The target is eukaryotic translation elongation factor 1 from Echinococcus, a tapeworm; the sequence used here may cover only one domain of the protein. The site lies along a helix that presents charged, polar and nonpolar side chains, with the target's N-terminal segment close by.

Target sequence: MVSADLETLNILSLENPSLRATNDYEKALTYQYLEWKQKFVGFSGNKANQKSQLTALSEDLMSRVFLTGNSLKGIDIVIARCIEDHLFGMSFDEKEKLCGALRWYTLVQKLYPSLMFVPFQRTKIY

The starting design was a 68-residue minibinder: SSEWEKKAIKMANTGAGNLREVLEEVAENAEDPEIKELAKEGIKYYEKSYAKAMELLLKISRIIEKKQ

Modelled complex:
């Protein structure tokens, strides 16, 4: 099935060519996170499974700035929009367990401000 | 082109379908040893890294297209 997400990625790339995956590694990761999104959405109504998926996403983002590496790509925007409401509804303690995802989401939202602002103020680190 | 080639190209271009099933069909039906080995490697990595398996499929699709 050609998903609406492939069309969204194409539109984003036409509007801003820097958002286009440029090599096999970036394309493969894009497809990986489209599969991740399909699973995440398929778990609607199952909060434990959705939290498990968000934990996996957060762990991936502990070692990469963006989903495909060091550059913002369309897939970052697609995934951020998919989860913005879930992140917004989380308590501070829940967000702390997802620090990789929240750091990444904050960066993507600053670069693409049509995304919802999600409060997560802390500083612990660096 | 054959059915397994069409499925590999479609998966590479659209992400549509089941990656593991496409890789298994390629491994079973391809005659080119390079393509067979890439498909077998993709199956090996499928449960560990979808991206690694997909990257191997993307390489397979380029080899198929070069021969056409």
């Amino acid at each position: 099935m050609v998903s609406a997400d492939l069309e969204t990625l194409n539109i984003l790339s036409l509007e801003n060519p820097s958002l286009r995956a440029t090599n096999d590694y970036e394309k493969a990761l894009t497809y990986q996170y489209l599969e991740w999104k399909q699973k995440f959405v398929g778990f609607s109504g199952n909060k434990a499974n959705q939290k498990s998926q968000l934990t996996a996403l957060s762990e991936d983002l502990m070692s990469r700035v963006f989903l495909t590496g060091n550059s913002l790509k369309g897939i970052d925007i697609v995934i951020a929009r998919c989860i913005e409401d879930h992140l917004f509804g989380m308590s501070f303690d829940e967000k702390e367990k997802l620090c990789g995802a929240l750091r990444w989401y904050t960066l993507v939202q600053k670069l693409y401000p049509s995304l919802m602002f999600v409060p997560f103020q802390r500083t612990k680190i660096y | 082109s054959s059915e397994w080639e069409k499925k590999a190209i479609k998966m590479a271009n659209t992400g549509a379908g089941n990656l593991r099933e496409v890789l298994e069909e390629v491994a079973e039906n391809a005659e080119d040893p390079e393509i067979k080995e890439l498909a077998k490697e993709g199956i090996k990595y499928y449960e560990k890294s979808y991206a690694k398996a997909m990257e191997l499929l993307l390489k397979i699709s380029r080899i198929i297209e070069k021969k056409q």

All structures and outcomes below were computed, and none was measured in an experiment.

In the starting model, the binder's fourth helix lay along the target helix, from Tyr50 beside target Glu35 to Arg62, which formed a salt bridge with target Asp24. The backbone of Ala12 and Asn13, in the binder's first helix, hydrogen-bonded to target Tyr31. Each step made one or two replacements in the parent sequence, meaning the best design up to that point, and was compared with it.

## Step 1: Leu58Glu

Leu58Glu made the binder much less likely to bind, by the model. Leu58, in the fourth helix, had rested against target Asp24, and the variant could not be placed reliably. Glutamate probably sacrificed nonpolar contact while bringing one negative charge up against another. The parent sequence was kept.

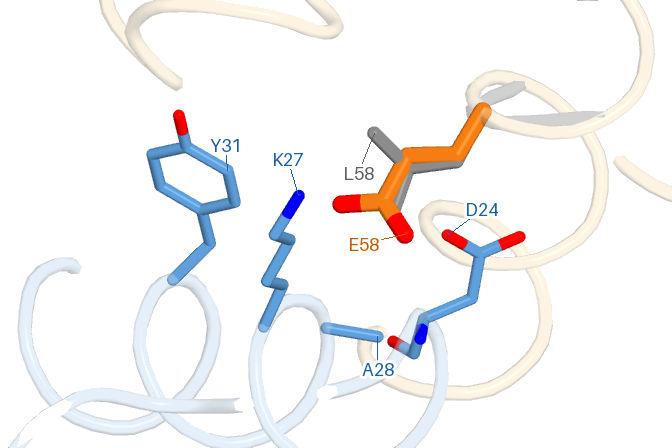
Leu58Glu overlaid on the parent's pose near Asp24, Lys27, Ala28 and Tyr31, with the old side chain gray, the new one orange and target residues blue. Each close-up shows one of several predicted models, with close polar atoms joined by dashes; the discussion ignores those that don't recur across predictions.

## Step 2: Lys59Asp

With Lys59Asp, predicted affinity was far lower. The neighboring Lys59 had only grazed target Asp24, yet the variant had no dependable binding position. Repulsion from Asp24 or aspartate's poor helix propensity could have been responsible, since there was little direct contact to lose. Lysine stayed.

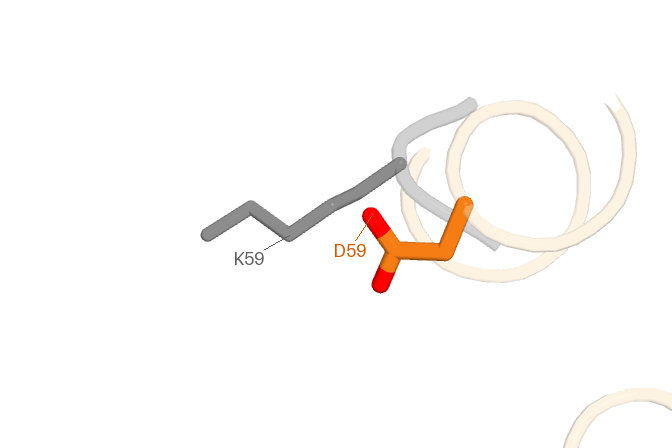
Lys59Asp, with no target residue near enough to be drawn.

## Step 3: Leu58Phe

Leu58Phe came out ahead in the prediction. Where leucine had reached only target Asp24, the ring also lay against Lys27, Ala28 and Tyr31. The broader nonpolar contact apparently outweighed the loss of the hydrogen bond from binder Ala12's backbone to target Tyr31. This variant became the parent sequence.

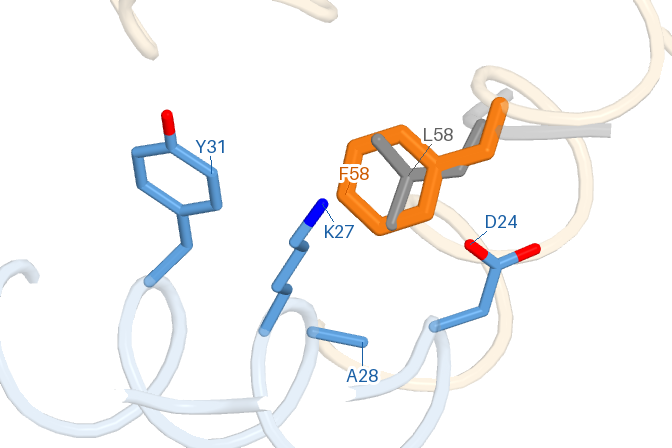
Leu58Phe beside target Asp24, Lys27, Ala28 and Tyr31.

## Step 4: Gly15Leu and Phe58Asn

When Gly15Leu was combined with Phe58Asn, the modelled interface deteriorated sharply. Gly15, in the loop after the binder's first helix, had just brushed target Tyr31, whereas Phe58 had covered the patch around target Ala28. No trustworthy complex emerged. Small, polar asparagine seemed a poor substitute for that ring, but the effects could not be separated. Neither replacement was kept.

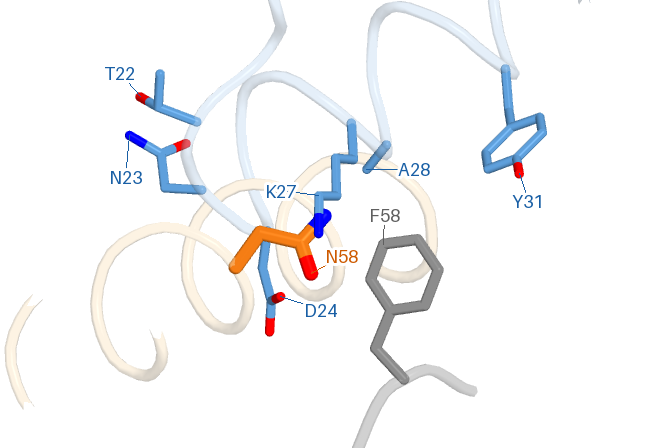
Phe58Asn overlaid on the parent's pose, near target Asp24, Lys27, Ala28 and Tyr31.

## Step 5: Glu55Arg

Glu55Arg was expected to hurt badly. In the fourth helix, Glu55 had leaned on target Ala28, and with arginine the model found no convincing placement. A positive charge might have seemed suitable so near target Asp24, and the contacts did not explain the result. The parent sequence was unchanged.

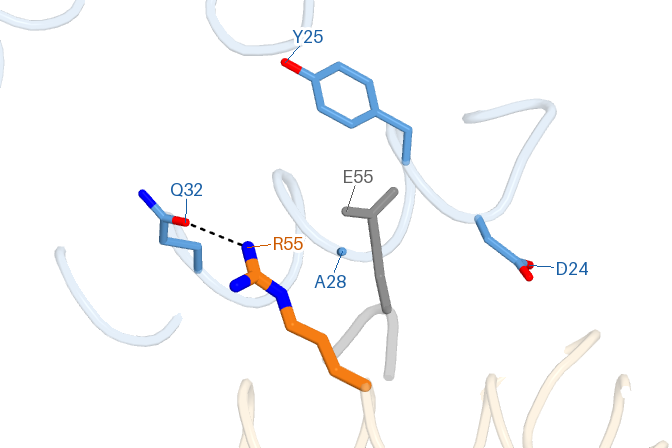
Glu55Arg with target Asp24, Tyr25, Ala28 and Gln32.

## Step 6: Gly15Tyr and Glu55Tyr

Gly15Tyr together with Glu55Tyr gave a much higher predicted affinity. Glycine had offered no side chain, but Tyr15 lay against target Val2, Leu6, Tyr31, Leu34 and Glu35. It also hydrogen-bonded to target Gln38 and to both the side chain and backbone of Glu35. Tyrosine plausibly suited this spot because its ring could cover nonpolar surface while its hydroxyl met the polar rim.

At position 55, contact moved from target Ala28 to Asp24 and Tyr25. Binder Asn13 lost its backbone hydrogen bond to target Tyr31. Both tyrosines were carried forward, with their individual shares of the gain unknown.

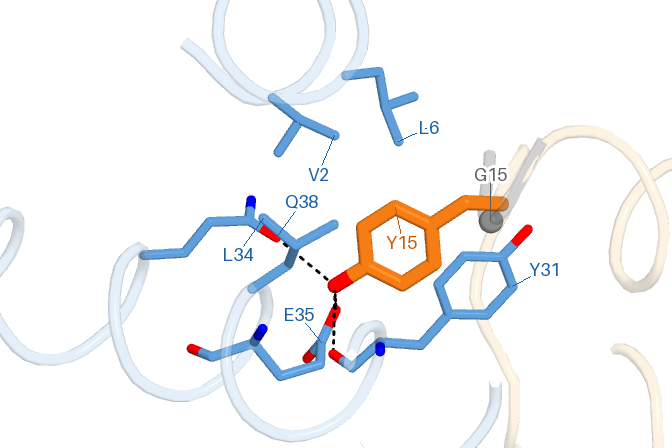
Gly15Tyr among target Val2, Leu6, Tyr31, Leu34, Glu35 and Gln38.

## Step 7: Thr14Phe and Phe58Leu

After Thr14Phe and Phe58Leu, the modelled interface improved. Thr14, at the end of the first helix, had skimmed target Leu6 and Tyr31; phenylalanine instead settled against Val2. The restored Leu58 retained the contacts with target Asp24, Lys27 and Ala28 but not Tyr31, and binder Tyr50 lost a backbone hydrogen bond to target Gln32.

The new nonpolar contact may have helped, or leucine may have fitted better alongside Tyr55. The pair entered the parent sequence together.

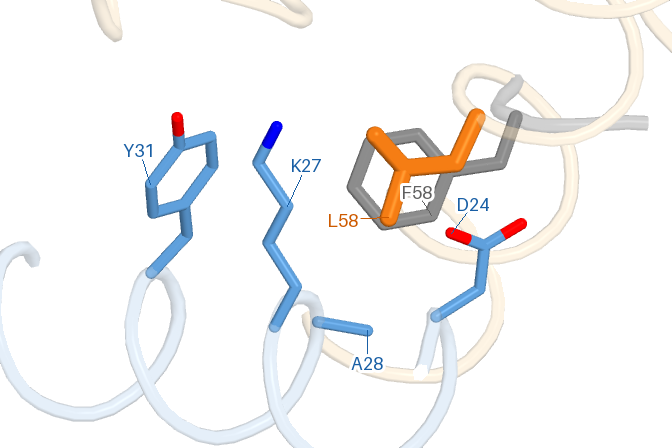
Phe58Leu next to target Asp24, Lys27, Ala28 and Tyr31.

## Step 8: Tyr15Glu and Tyr50Arg

The variant carrying Tyr15Glu and Tyr50Arg came out behind in the prediction. Glu15 held no lasting contact where tyrosine had been extensively engaged. Arg50, in the fourth helix, stayed against target Gln32 and Glu35 and formed a salt bridge with the latter, but lost Tyr31.

Binder Met11 and Phe14 picked up target Tyr31, with Phe14 also trading Val2 for Leu6, while binder Ala12 lost its backbone bond to Tyr31. The new charge pair evidently did not make up for the combined losses, and both tyrosines stayed.

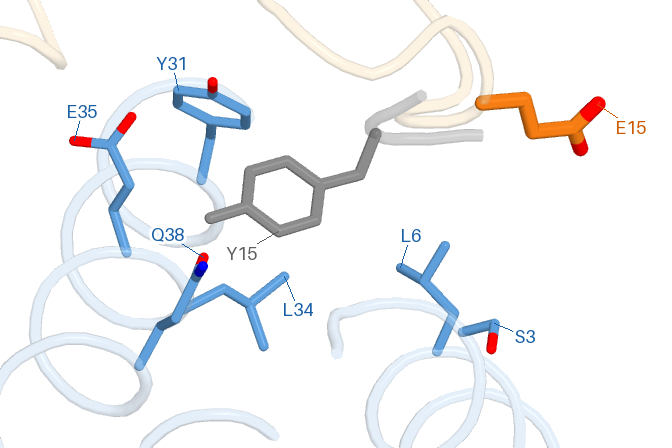
Tyr15Glu with target Leu6, Tyr31, Leu34, Glu35 and Gln38.

## Step 9: Tyr50Lys

Tyr50Lys alone left the binder less likely to bind, by the model. Lysine still touched target Tyr31 and Gln32 but lost Glu35, despite their opposite charges. Elsewhere, binder Tyr15 gained a hydrogen bond to the backbone of target Lys27 and contact with Thr30, and binder Leu19 met target Tyr31. Binder Ala12 lost its backbone bonds to target Lys27 and Tyr31, and Phe14 left target Val2.

These shifts suggested that the rigid ring at 50 helped hold the first helix and loop in register. Tyr50 was retained.

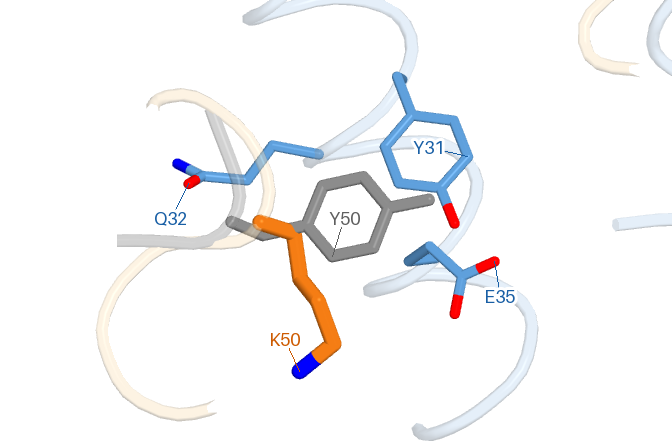
Tyr50Lys beside target Tyr31, Gln32 and Glu35.

## Step 10: Tyr50Pro

Predicted affinity fell steeply with Tyr50Pro. The ring that had spanned target Tyr31, Gln32 and Glu35 was gone, and the binder's position became uncertain. Proline lacks a backbone NH for helical hydrogen bonding, so it may also have distorted the fourth helix. It was not kept.

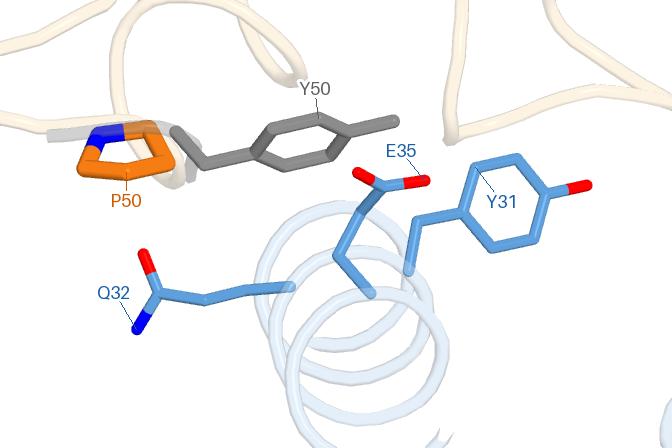
Tyr50Pro overlaid on the parent's pose, by target Tyr31, Gln32 and Glu35.

## Step 11: Ala16Leu and Tyr55His

Ala16Leu with Tyr55His came out far behind in the prediction. The binder's loop residue Ala16 had made only glancing contact with target Met1, while Tyr55 had rested on target Asp24 and Tyr25. No reliable arrangement remained. Leucine may have crowded the loop, or the smaller, more polar histidine may have covered its patch poorly. Both were dropped.

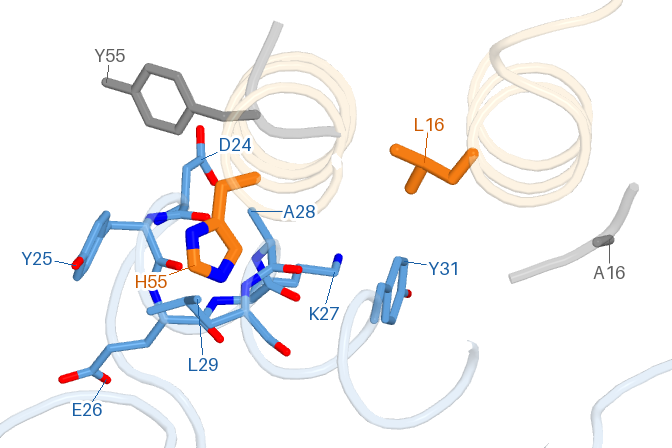
Tyr55His, from the variant also carrying Ala16Leu, overlaid on the parent's pose near target Asp24, Tyr25 and Ala28.

## Step 12: Phe14Ser and Tyr50Pro

Pairing Phe14Ser with Tyr50Pro made the modelled interface deteriorate severely. Ser14 gave up target Val2 and merely brushed Leu6, and Pro50 kept only Gln32. As in step 9, binder Tyr15 gained contacts with target Thr30 and the Lys27 backbone, Leu19 met target Tyr31, and Ala12 lost its backbone bonds. Tyr15 also lost its bond to the backbone of target Glu35.

Proline alone had already caused a large predicted loss, so serine's contribution was unclear. The parent sequence stood.

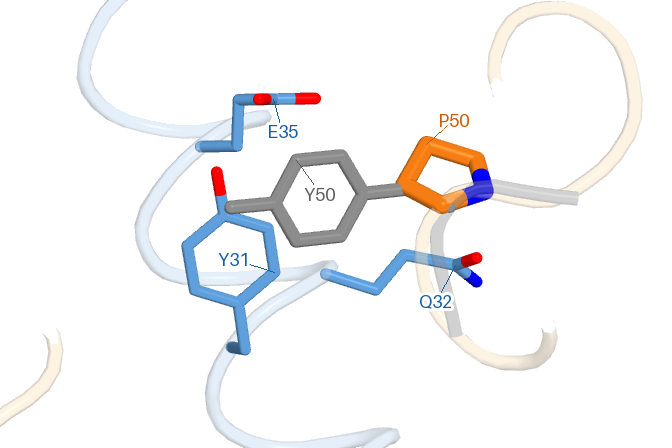
Tyr50Pro with target Tyr31, Gln32 and Glu35.

## Step 13: Ala16Val

Ala16Val was expected to hurt greatly. The faint contact at this position moved from target Met1 to Asn10. Binder Ala12 lost its backbone bond to target Lys27, and binder Phe14 came away from target Val2. Valine branches close to the backbone and may have reshaped the loop, disturbing neighbors that did more at the interface. Alanine remained.

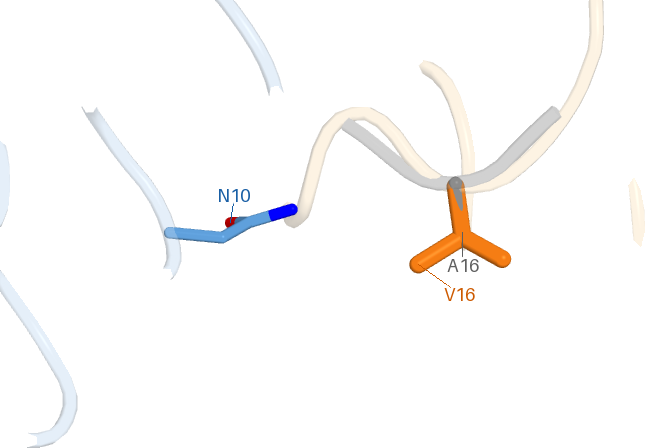
Ala16Val near target Asn10, with the old binder overlaid on the new pose.

## Step 14: Met11Ile and Leu58Val

With Met11Ile and Leu58Val, the binder was far less likely to bind, by the model. Met11, in the first helix, had lightly touched target Tyr31, and Leu58 had covered target Asp24, Lys27 and Ala28. The variant had no credible docking position. Both new residues are beta-branched and less comfortable in helices, and valine has less reach than leucine, so either could have contributed. Neither was adopted.

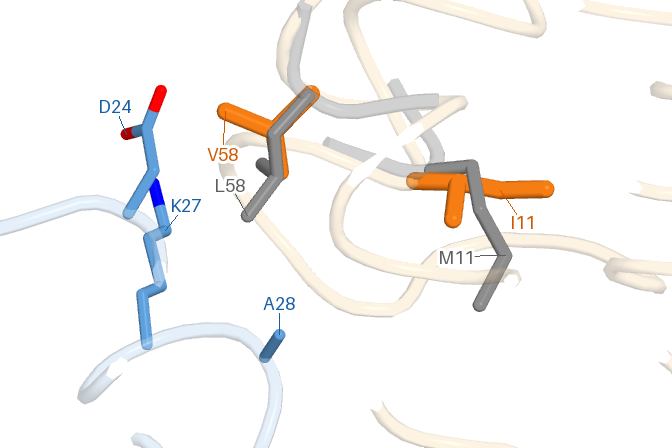
Leu58Val, from the variant also carrying Met11Ile, overlaid on the parent's pose by target Asp24, Lys27 and Ala28.

## Step 15: Tyr55Trp and Arg62Gln

Tyr55Trp plus Arg62Gln gave a much lower predicted affinity. Both binder positions had engaged target Asp24, Tyr55 through close contact that extended to Tyr25 and Arg62 through a salt bridge. The model could not settle on a complex. Neutral glutamine cannot form that bridge, and tryptophan may have been too bulky, but neither was tested alone. The parent sequence was kept.

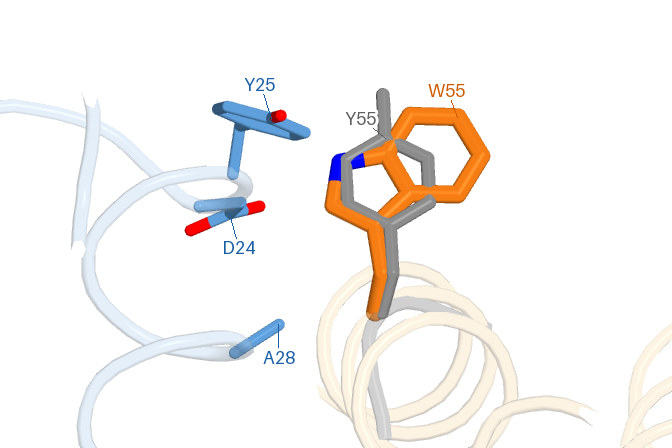
Tyr55Trp overlaid on the parent's pose, beside target Asp24, Tyr25 and Ala28.

## Step 16: Ala12Val and Tyr55Arg

The prediction put Ala12Val with Tyr55Arg far behind. Ala12's backbone had hydrogen-bonded to target Lys27 and Tyr31, and Tyr55 had lain over target Asp24 and Tyr25; the variant could not be positioned with any certainty. Valine might have obstructed that close backbone approach, although arginine at 55 had already fared badly by itself in step 5. Both replacements were discarded.

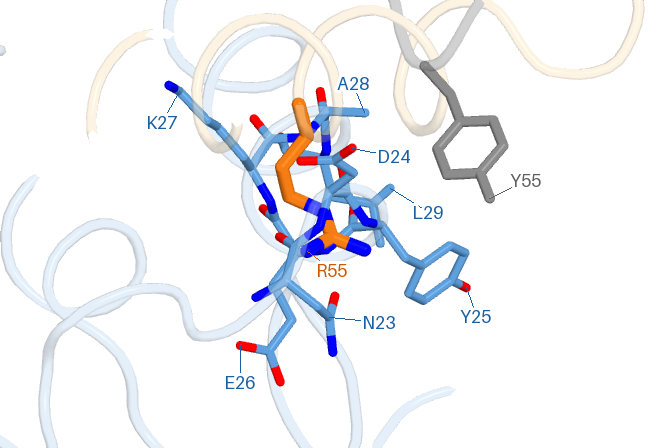
Tyr55Arg overlaid on the parent's pose, near target Asp24, Tyr25 and Ala28.

## Step 17: Met11Leu and Ala51Phe

Met11Leu and Ala51Phe together were expected to hurt severely. Met11 had been peripheral to the contact with target Tyr31. Ala51, in the fourth helix, had nestled against target Ala28, Leu29 and Gln32, with its backbone hydrogen-bonded to Gln32. No reliable complex resulted. A phenyl ring probably had no room where the helices met so closely, though leucine's role was unresolved. Neither change was carried forward.

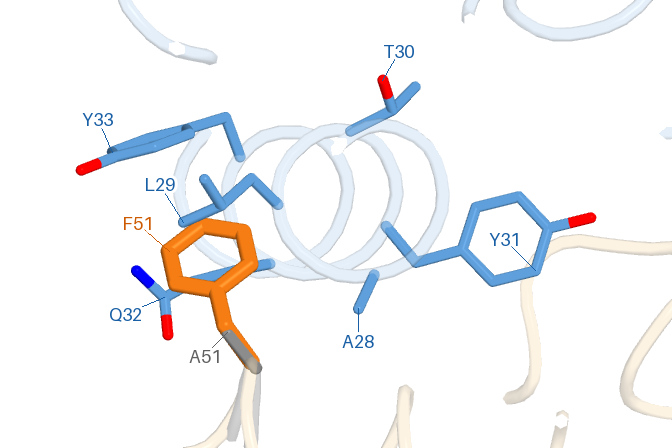
Ala51Phe overlaid on the parent's pose, among target Ala28, Leu29, Tyr31 and Gln32.

## Step 18: Tyr50Ser and Met54Ile

Under Tyr50Ser and Met54Ile, the modelled interface deteriorated drastically. Tyr50 and Met54, a helical turn apart on the binder, had flanked target Tyr31, with Met54 also covering target Ala28. The variant's placement was unreliable. Serine could not supply the ring's surface, and isoleucine may have lacked methionine's flexible reach, but their effects were not separable. The parent sequence was retained.

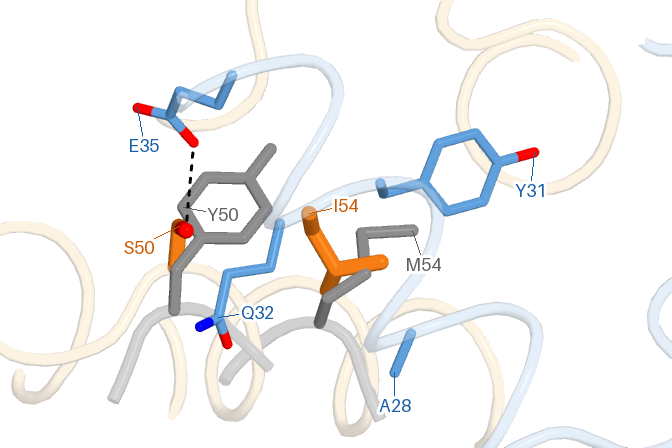
Tyr50Ser and Met54Ile with target Ala28, Tyr31, Gln32 and Glu35.

## The resulting design

The best design overall came from step 7: SSEWEKKAIKMANFYAGNLREVLEEVAENAEDPEIKELAKEGIKYYEKSYAKAMYLLLKISRIIEKKQ

It differed from the start by Thr14Phe, Gly15Tyr and Glu55Tyr, position 58 having returned to leucine. Its predicted affinity was far higher than the starting design's, and its interface was modelled with confidence.

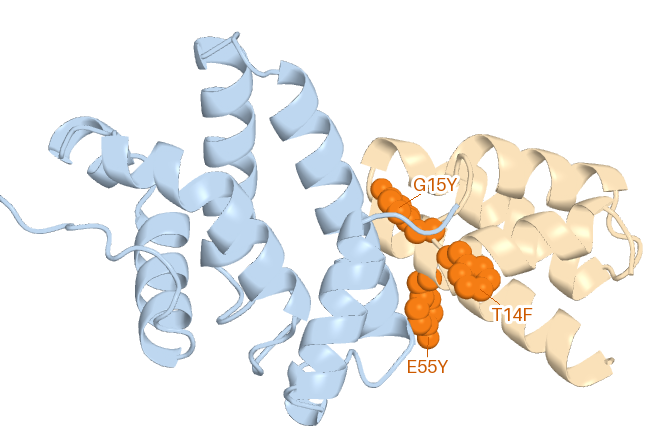
The whole final complex, with the target pale blue, the binder pale orange and side chains that differ from the start as orange spheres.

## What this target wants

The predictions favored a largely aromatic and nonpolar binder face along the target helix. On the fourth helix, that meant tyrosine at 50 across target Tyr31, Gln32 and Glu35, a small alanine at 51, methionine at 54, tyrosine at 55 over target Asp24 and Tyr25, and leucine or phenylalanine at 58. Arg62 supplied a salt bridge to target Asp24.

On the first helix and loop, they favored alanine at 12 with its backbone close to the target, phenylalanine at 14 against target Val2, and a small alanine at 16. Tyrosine at 15 combined nonpolar contact around target Leu6, Tyr31 and Leu34 with hydrogen bonding to Glu35.

Single replacements argued against acidic residues at 58 or 59, arginine at 55, lysine or proline at 50, and valine at 16. The preferences at 11, 12, 14, 15, 51, 54 and 62 rested on paired replacements and were less certain. Overall, the predictions favored keeping close-fitting rings and the small residues beside them over adding positive charge opposite the target's acidic side chains.